The target is a bacterial BspA family leucine-rich repeat surface protein, and the sequence used here may be just one domain of it.

Target sequence: MFDGARSFNQPLNSWNVSQVTNMSHMFAEAKSFNQPLDSWDTSNVTNMAGMFMEAKSFNQSLDSWNLTIREWKICFGD

The site centers on a helical stretch of the target that presents nonpolar I69, W72, I74 and F76 alongside positively charged R70 and K73. Around it lie the target's acidic D63 and D78 and loop residues such as A55, F58 and L67. The binder is a 120-residue nanobody with three binding loops, CDR1 to CDR3, numbered sequentially rather than by an antibody scheme.

Starting binder sequence: QVQLQESGGGSVQAGGSLRLSCVASGSISSLNGMDWYRQAPGKQRELVAGINSNGVTRYGDFVKGRFTISRDNAKNTVYLQMDSLKPEDTAVYYCAAWELRRGSSIEDYWGHGTQVTVSS

Backbone model:
């Protein structure tokens, strides 16, 4: 959704994502994005590959998502 | 290849502090993150802390604010500051590094481990 949106940095925490299953590359190359996402219900997401690829400003905690070690790695490194 | 060398382990009294260091060398430009794990006798290896290339950190639940991971990119080094140490923190602590390969394949590299012993 925000792939390649280099200047985008708007709050998204109020979005209802509880039905989303695929977040692959959602913020890929969103180089200015650094907003909290800790209110998102990611429990139905099955694909987070590359979600934050090259999202160089993003440093918010994802602890509320209860990611496995693998999920945490693939969302940042692809 | 990636080589990881830990240092800073040792023995301390409960309530004490230690600072572990891990220096990465070799083909390190593709690394996506570095972690600390630990393994006590008779227990499974568990995540202590991780830091990725963005600087996002995570901690194992048992840490409860007592440990801090940090990174010095100029030295290709990650640190684990361990404060308020308890006897149950006694373990071998391993530095690990990882990179994401094609097809979401993860390659992990491991250090040799450094012993931390906390006596009561």
């Amino acid at each position: 959704m925000f792939d390649g949106a280099r200047s985008f940095n708007q709050p998204l925490n109020s979005w209802n994502v509880s039905q989303v299953t695929n977040m692959s590359h959602m913020f890929a190359e969103a180089k200015s994005f650094n907003q909290p996402l800790d209110s998102w219900d990611t429990s139905n997401v099955t694909n987070m590959a590359g979600m934050f690829m090259e999202a160089k400003s993003f440093n918010q905690s994802l602890d509320s998502w209860n990611l496995t070690i693998r999920e945490w790695k693939i969302c940042f490194g692809d | 290849q990636v080589q990881l060398q830990e240092s800073g382990g040792g023995s301390v009294q409960a309530g004490g502090s230690l600072r572990l260091s891990c220096v990465a060398s070799g083909s390190i430009s593709s690394l996506n993150g570095m972690d600390w794990y630990r393994q006590a006798p008779g227990k499974q290896r568990e995540l202590v802390a991780g830091i990725n290339s963005n600087g996002v950190t995570r901690y194992g639940d048992f840490v409860k604010g007592r440990f801090t991971i940090s990174r010095d990119n100029a030295k290709n080094t990650v640190y684990l500051q361990m404060d308020s140490l308890k006897p149950e923190d006694t373990a071998v602590y391993y530095c690990a590094a990882w990179e994401l390969r094609r097809g979401s394949s993860i390659e992990d590299y491991w250090g040799h481990g450094t012993q931390v012993t906390v006596s009561s």

Each variant is compared with the baseline, the best design so far, and all mutations are in the binder. Every structure and binding effect here is a computed estimate that experiments would have to confirm.

What happens when D108P puts a proline in CDR3?

Prediction: The modelled interaction gets much weaker. Binder D108 forms a salt bridge with target K73, whereas the variant cannot be placed reliably on the target. Proline removes the charge and restricts the backbone, and either change could be responsible.

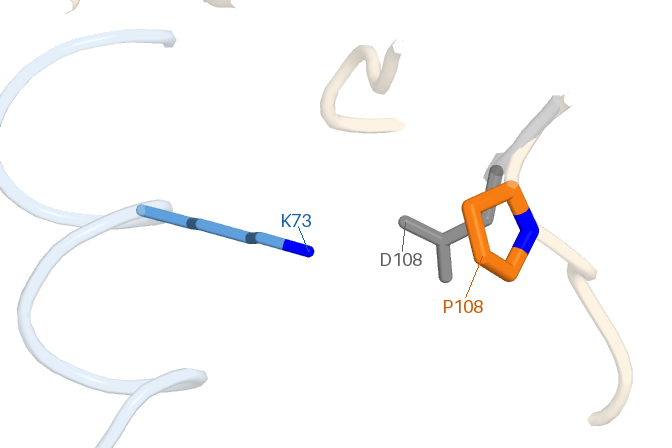
D108P is overlaid on the earlier pose near target K73, with the old side chain gray, the new one orange and the target blue. These views use one predicted model apiece and draw its polar contacts as dashes; a bond that most other predictions lack is treated as absent in the text.

How does I51Y, a larger aromatic side chain in CDR2, affect binding?

Prediction: Computed binding is about unchanged. Both side chains only graze target W72. Binder D35 loses its salt bridge to target K73 and binder W98 its contact with target W72, with no evident net cost. The starting design remains the baseline.

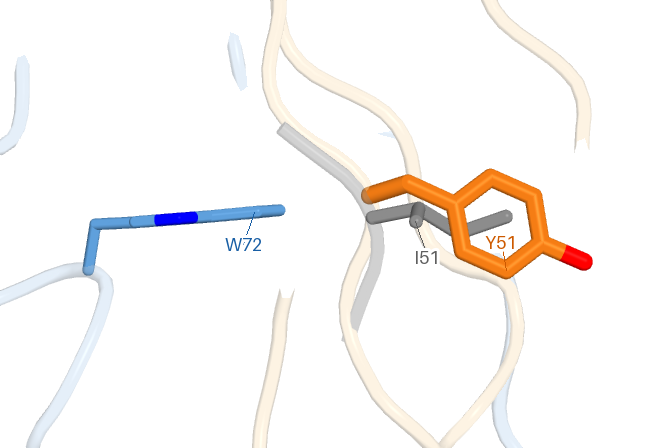
I51Y is shown with target W72.

What do R58V in CDR2 and R101L in CDR3 do together?

Prediction: The pair is computed to be favorable, and both mutations enter the baseline. Binder R58 hydrogen-bonds to the backbone of target L67 and rests against target W72; valine keeps only the W72 contact. Binder position 101 has no persistent target contact before or after, while neighboring L100 gains one with target K73. Neither mutation is tested alone, so neither can take the credit.

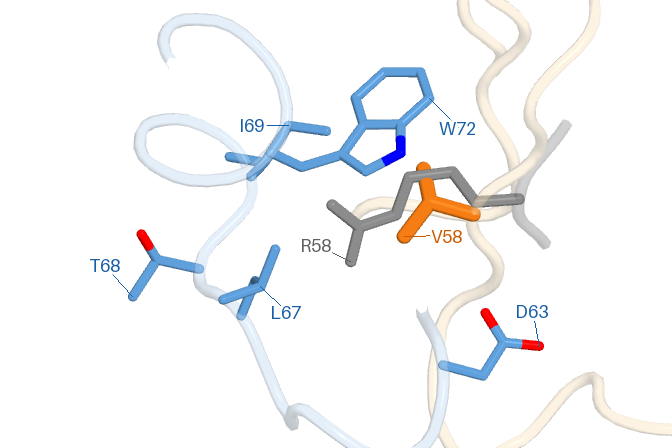
R58V is shown with target L67, I69 and W72.

What if V58D makes that CDR2 position acidic?

Prediction: The mutation is predicted to impair binding severely. Binder V58 lies against target W72, but aspartate yields no dependable model of the complex. A short, charged side chain is probably costly to strip of water beside this aromatic ring.

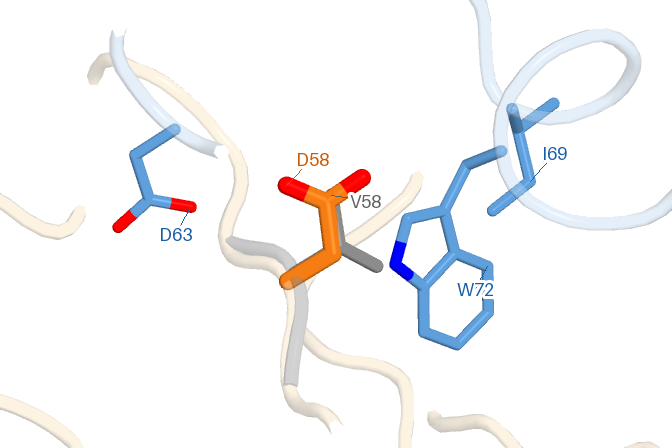
V58D is overlaid on the earlier pose near target D63, I69 and W72.

What follows from N54D, which turns a CDR2 amide into a carboxylate?

Prediction: The modelled interaction gets weaker. Binder N54 hydrogen-bonds to the backbone of target A55 and F58 and touches target F76, while aspartate holds no lasting contact. The shapes are similar, but aspartate lacks the amide hydrogens, suggesting that this spot needs a donor for backbone carbonyls.

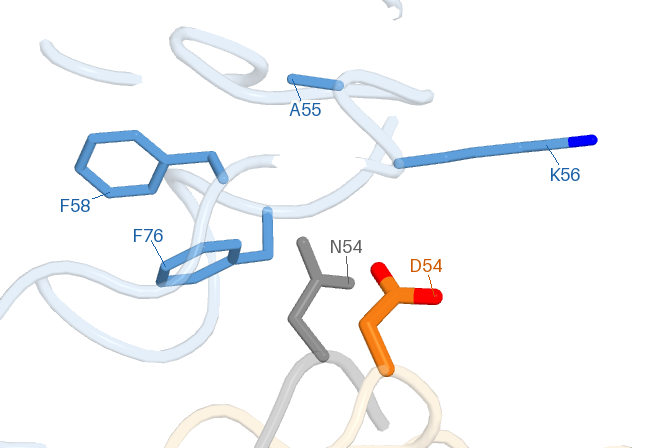
N54D is shown with target A55, K56, F58 and F76.

And if N54V makes the same position nonpolar?

Prediction: This is computed to be strongly unfavorable, so the baseline keeps N54. No reliable bound arrangement emerges. Valine's side chain cannot replace the hydrogen bonds to target A55 and F58, and its branching may also fit poorly.

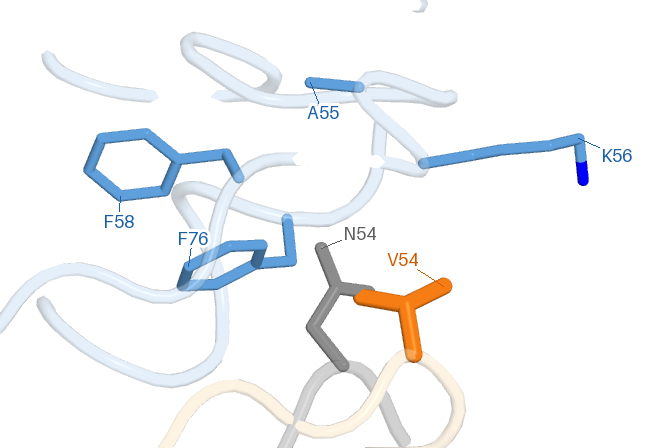
N54V is overlaid on the earlier pose near target A55, F58 and F76.

How does CDR3 respond to L100R combined with I106Y?

Prediction: Modelled binding becomes far weaker. Binder L100 and I106 both contact target K73 and I74, with L100 also reaching target G77, and the variant finds no convincing placement. Arginine may be repelled by K73 and tyrosine may crowd the surface, but their effects cannot be separated.

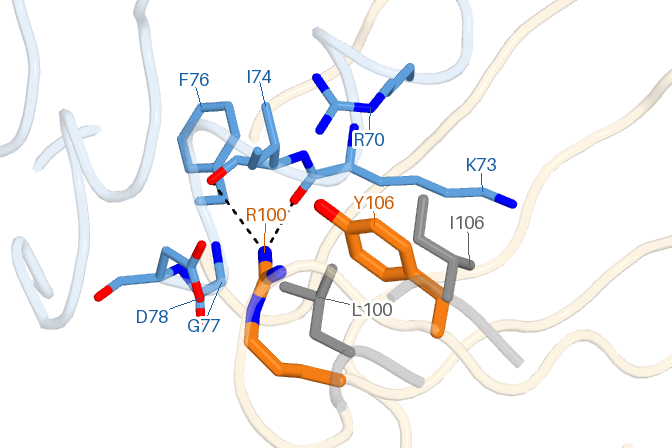
L100R and I106Y are overlaid on the earlier pose near target R70, K73, I74 and G77.

What does V58K, a long basic side chain in CDR2, do?

Prediction: It is predicted to improve binding and joins the baseline. Lysine keeps valine's contact with target W72, adds target I69 and hydrogen-bonds to the backbone of target L67. Its hydrocarbon stem plausibly covers the nonpolar surface while its amino group reaches the backbone, a combination that neither valine nor aspartate offers. The original arginine makes that bond too, but lacks the I69 contact.

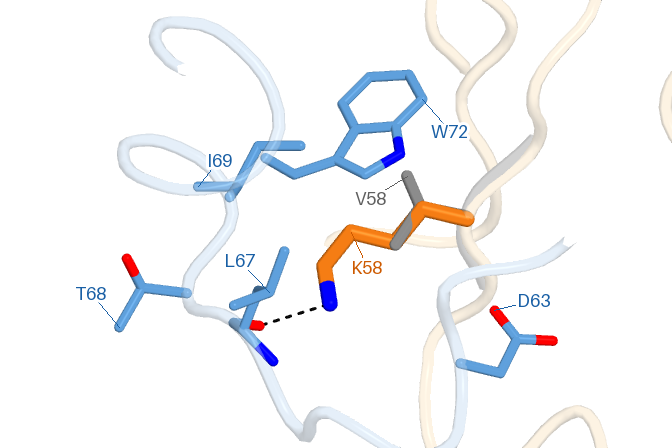
V58K is shown with target L67, I69 and W72.

Does it matter when T57V replaces a CDR2 hydroxyl with a methyl group?

Prediction: The change is computed to be neutral, and T57 stays. Either residue only brushes target D63 and W72, so polarity here probably matters little to the interface.

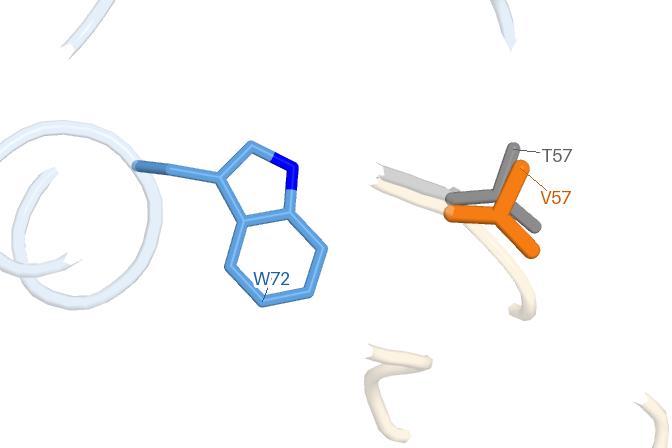
T57V is shown with target W72.

What is the effect of Y59R, also in CDR2?

Prediction: The modelled interaction stays about the same, and Y59 is retained. Tyrosine scarcely reaches target D63, whereas arginine forms a salt bridge with it. Meanwhile binder K58 loses contact with target I69. The changes may offset each other, or the bridge may gain little over interactions with water.

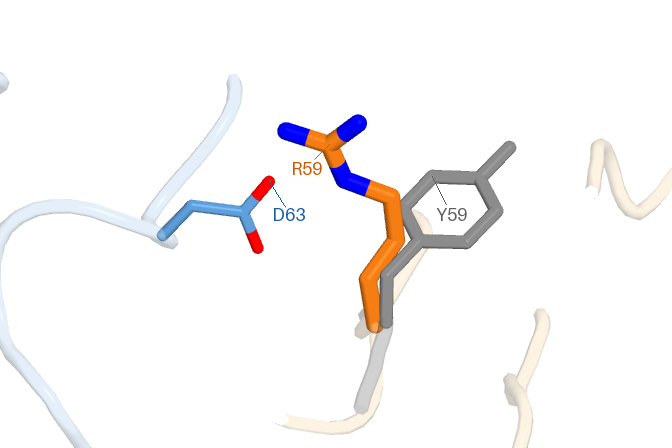
Y59R is shown with target D63.

What happens when N52S shortens a CDR2 side chain?

Prediction: The mutation is computed to be unfavorable. Serine keeps asparagine's contact with target W72 and adds target F76, which binder L100 now touches too. However, binder N54 loses its hydrogen bond to target F58 and its contact with F76. Disturbing this neighbor may outweigh the gains.

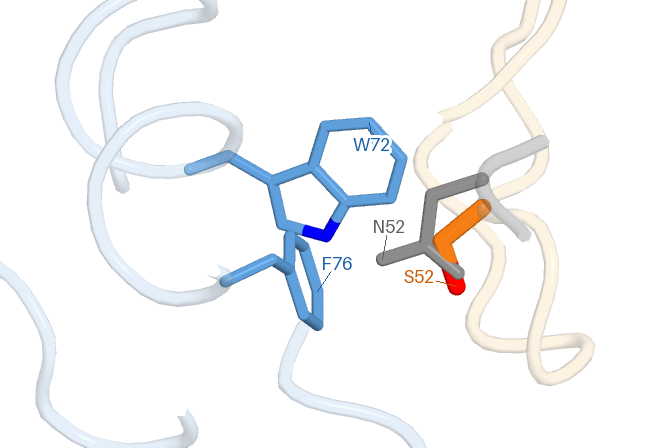
N52S is shown with target W72 and F76.

How does L100V, a smaller nonpolar residue in CDR3, fare?

Prediction: The modelled interaction gets stronger, and V100 is carried forward. In the current baseline, leucine leans on target K73; valine instead sits against target I74 and G77. Binder S104 gains a hydrogen bond to target D78, and binder I106 gains contact with target R70. In CDR2, N52 shifts from target W72 to F76, which binder N54 no longer touches. The compact side chain may let CDR3 settle more closely along the helix.

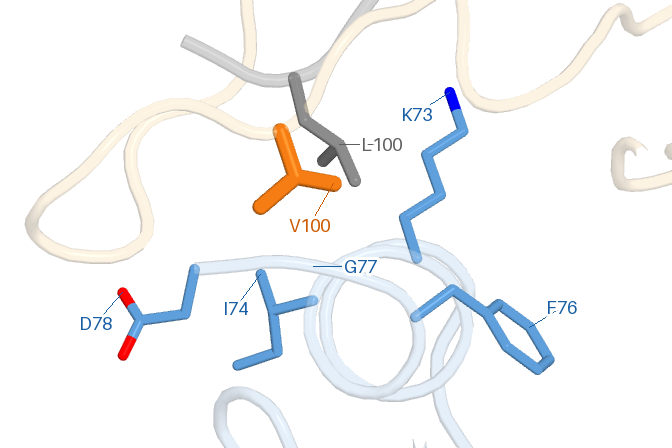
L100V is shown with target K73, I74, G77 and D78.

What if G50D adds a side chain in CDR2?

Prediction: It is predicted to impair binding greatly. Binder G50 makes only glancing contact with target W72, and the aspartate variant has no trustworthy bound structure. Glycine may leave room that a charged side chain cannot comfortably fill, so a position with little contact is not necessarily free to vary.

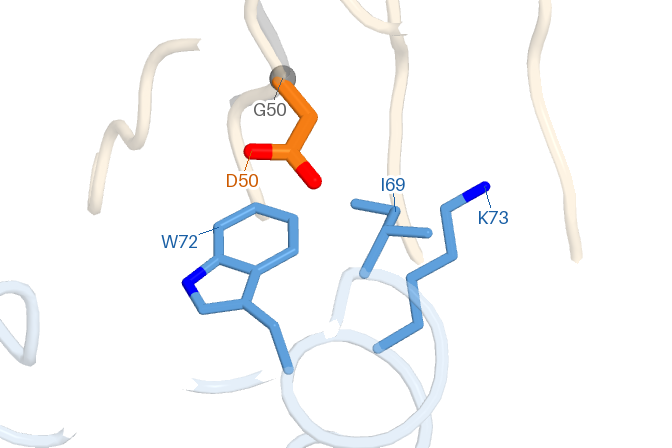
G50D is overlaid on the earlier pose near target I69, W72 and K73.

What does N54S do by exchanging the CDR2 amide for a hydroxyl?

Prediction: Predicted binding holds about level, and N54 stays. Serine keeps the hydrogen bond to the backbone of target F58 but loses the one to target A55. Unlike aspartate and valine, it has a side-chain donor, which supports the idea that a small, neutral donor suits this position.

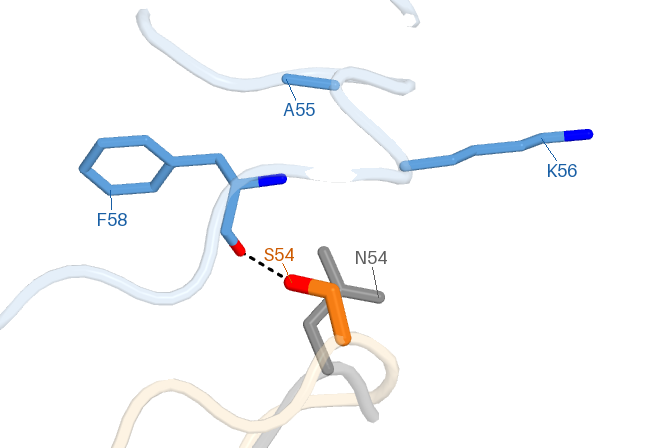
N54S is shown with target A55, K56 and F58.

What about the reverse exchange, S104N, in CDR3?

Prediction: This one is computed to be unfavorable. Binder S104 hydrogen-bonds through its backbone to target R70 and D78, and through its hydroxyl to D78. Asparagine retains only the R70 bond, while binder N54 picks up a contact with target K56. The longer amide probably cannot reproduce serine's geometry at D78.

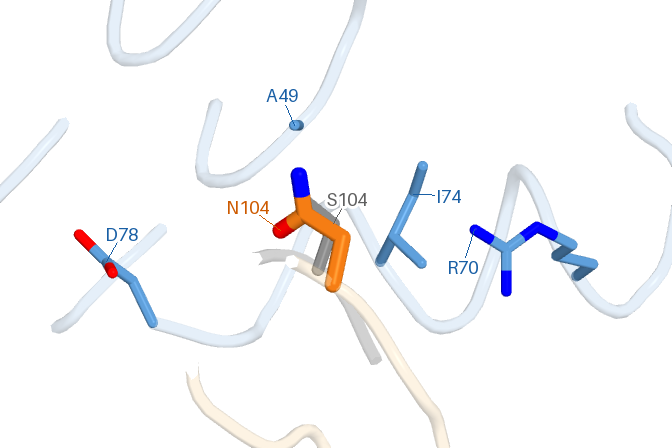
S104N is shown with target R70, I74 and D78.

How does G103Y, next door in CDR3, change things?

Prediction: The computed effect is neutral, leaving G103 in place. Glycine's backbone hydrogen-bonds to target D78, which tyrosine merely skims. Binder S104 loses its backbone bond to D78 but keeps its side-chain bond, and binder N54 gains contact with target K56. The surviving hydroxyl bond may explain the tolerance.

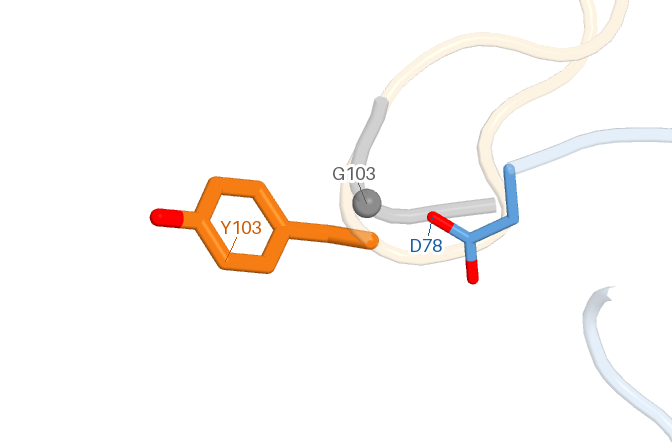
G103Y is shown with target D78.

What results from pairing N52T in CDR2 with D108E in CDR3?

Prediction: Modelled binding is essentially unchanged, and neither mutation is kept. Threonine retains contact with target F76 and adds target W72, while glutamate preserves the salt bridge to target K73. Binder N32 gains a hydrogen bond to the backbone of F76, and binder N54 trades its bond to target F58 for contact with target K56. Either acid seems able to serve at position 108, though the two mutations could mask each other.

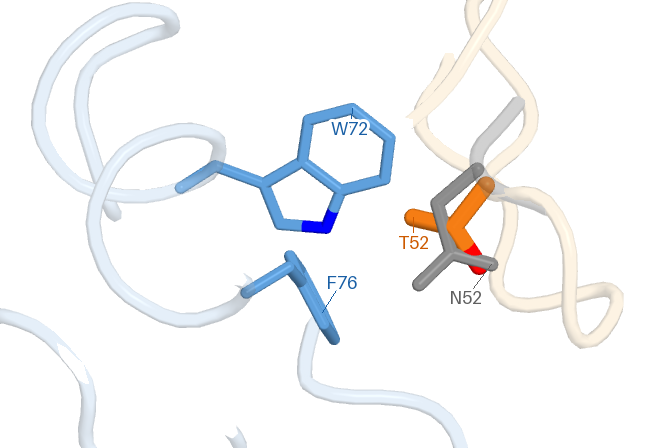
N52T is shown with target W72 and F76.

What happens when V100T introduces a hydroxyl into CDR3?

Prediction: The modelled interaction gets weaker. Threonine keeps valine's contact with target G77 and hydrogen-bonds to the backbone of target D78, but loses target I74. Binder S104 also loses its bonds to D78. Since threonine and valine are similar in shape, nonpolar character appears to matter here.

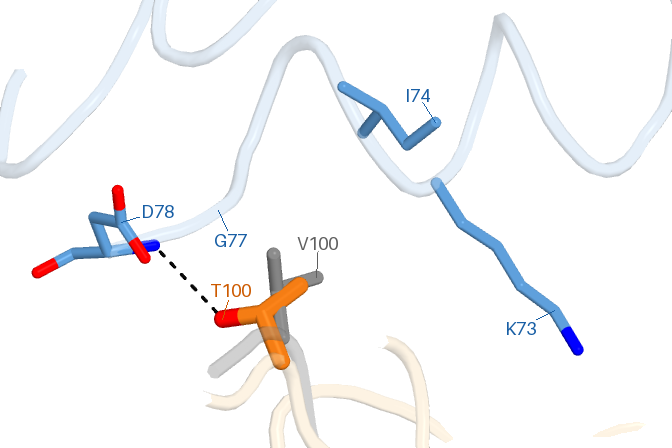
V100T is shown with target I74, G77 and D78.

How does I106N, placing an amide in CDR3, affect the interface?

Prediction: It is computed to be highly unfavorable. Binder I106 nestles among target R70, K73 and I74, whereas asparagine only grazes R70. Binder V100 loses target I74, and binder S104 its bonds to target D78. New contacts, a salt bridge from binder E107 to target K73 and binder N52 against target W72, do not compensate. Isoleucine probably anchors the loop on I74 and the hydrocarbon stems of the two basic residues.

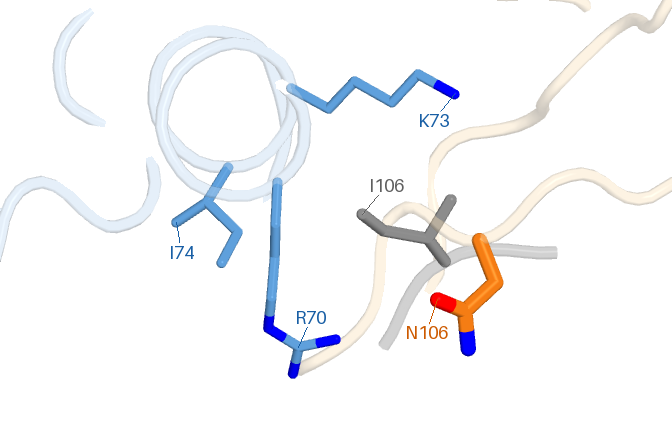
I106N is shown with target R70, K73 and I74.

The best design overall carries R58K, L100V and R101L. It is predicted to bind much better than the starting design, with moderate confidence in the modelled interface.

Final binder sequence: QVQLQESGGGSVQAGGSLRLSCVASGSISSLNGMDWYRQAPGKQRELVAGINSNGVTKYGDFVKGRFTISRDNAKNTVYLQMDSLKPEDTAVYYCAAWEVLRGSSIEDYWGHGTQVTVSS

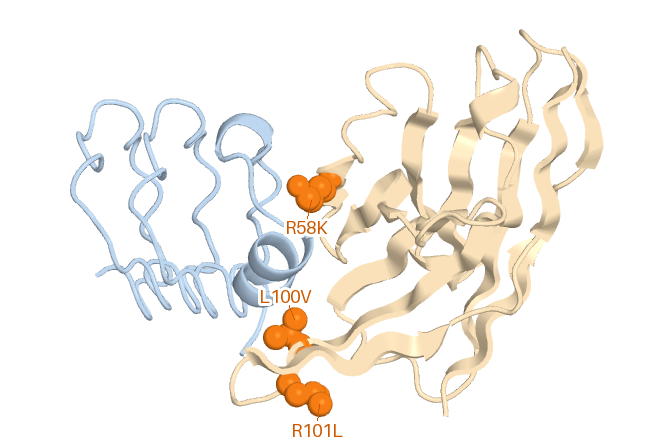
The final complex shows the target in pale blue and the binder in pale orange, with the side chains changed by R58K, L100V and R101L as orange spheres.

The predictions favor a binder that covers the target's helix with nonpolar groups and hydrogen-bonds to the loops beside it. In CDR3, that means compact V100 and hydrophobic I106 around target I74, small S104 at target D78, and an acid at position 108 facing target K73. In CDR2, they favor K58 stretching across target I69 and W72 to the L67 backbone, and a small, neutral donor at position 54. Binder D35, L47, V56 and W98 also line the interface, though no variant tests them.

The predictions argue against aspartate at binder positions 50, 54 and 58, valine at 54, serine at 52, asparagine at 104, proline at 108, and polar replacements at 100 or 106. They also favor judging each new contact by what happens to its neighbors, since an added hydrogen bond or salt bridge can come with losses elsewhere.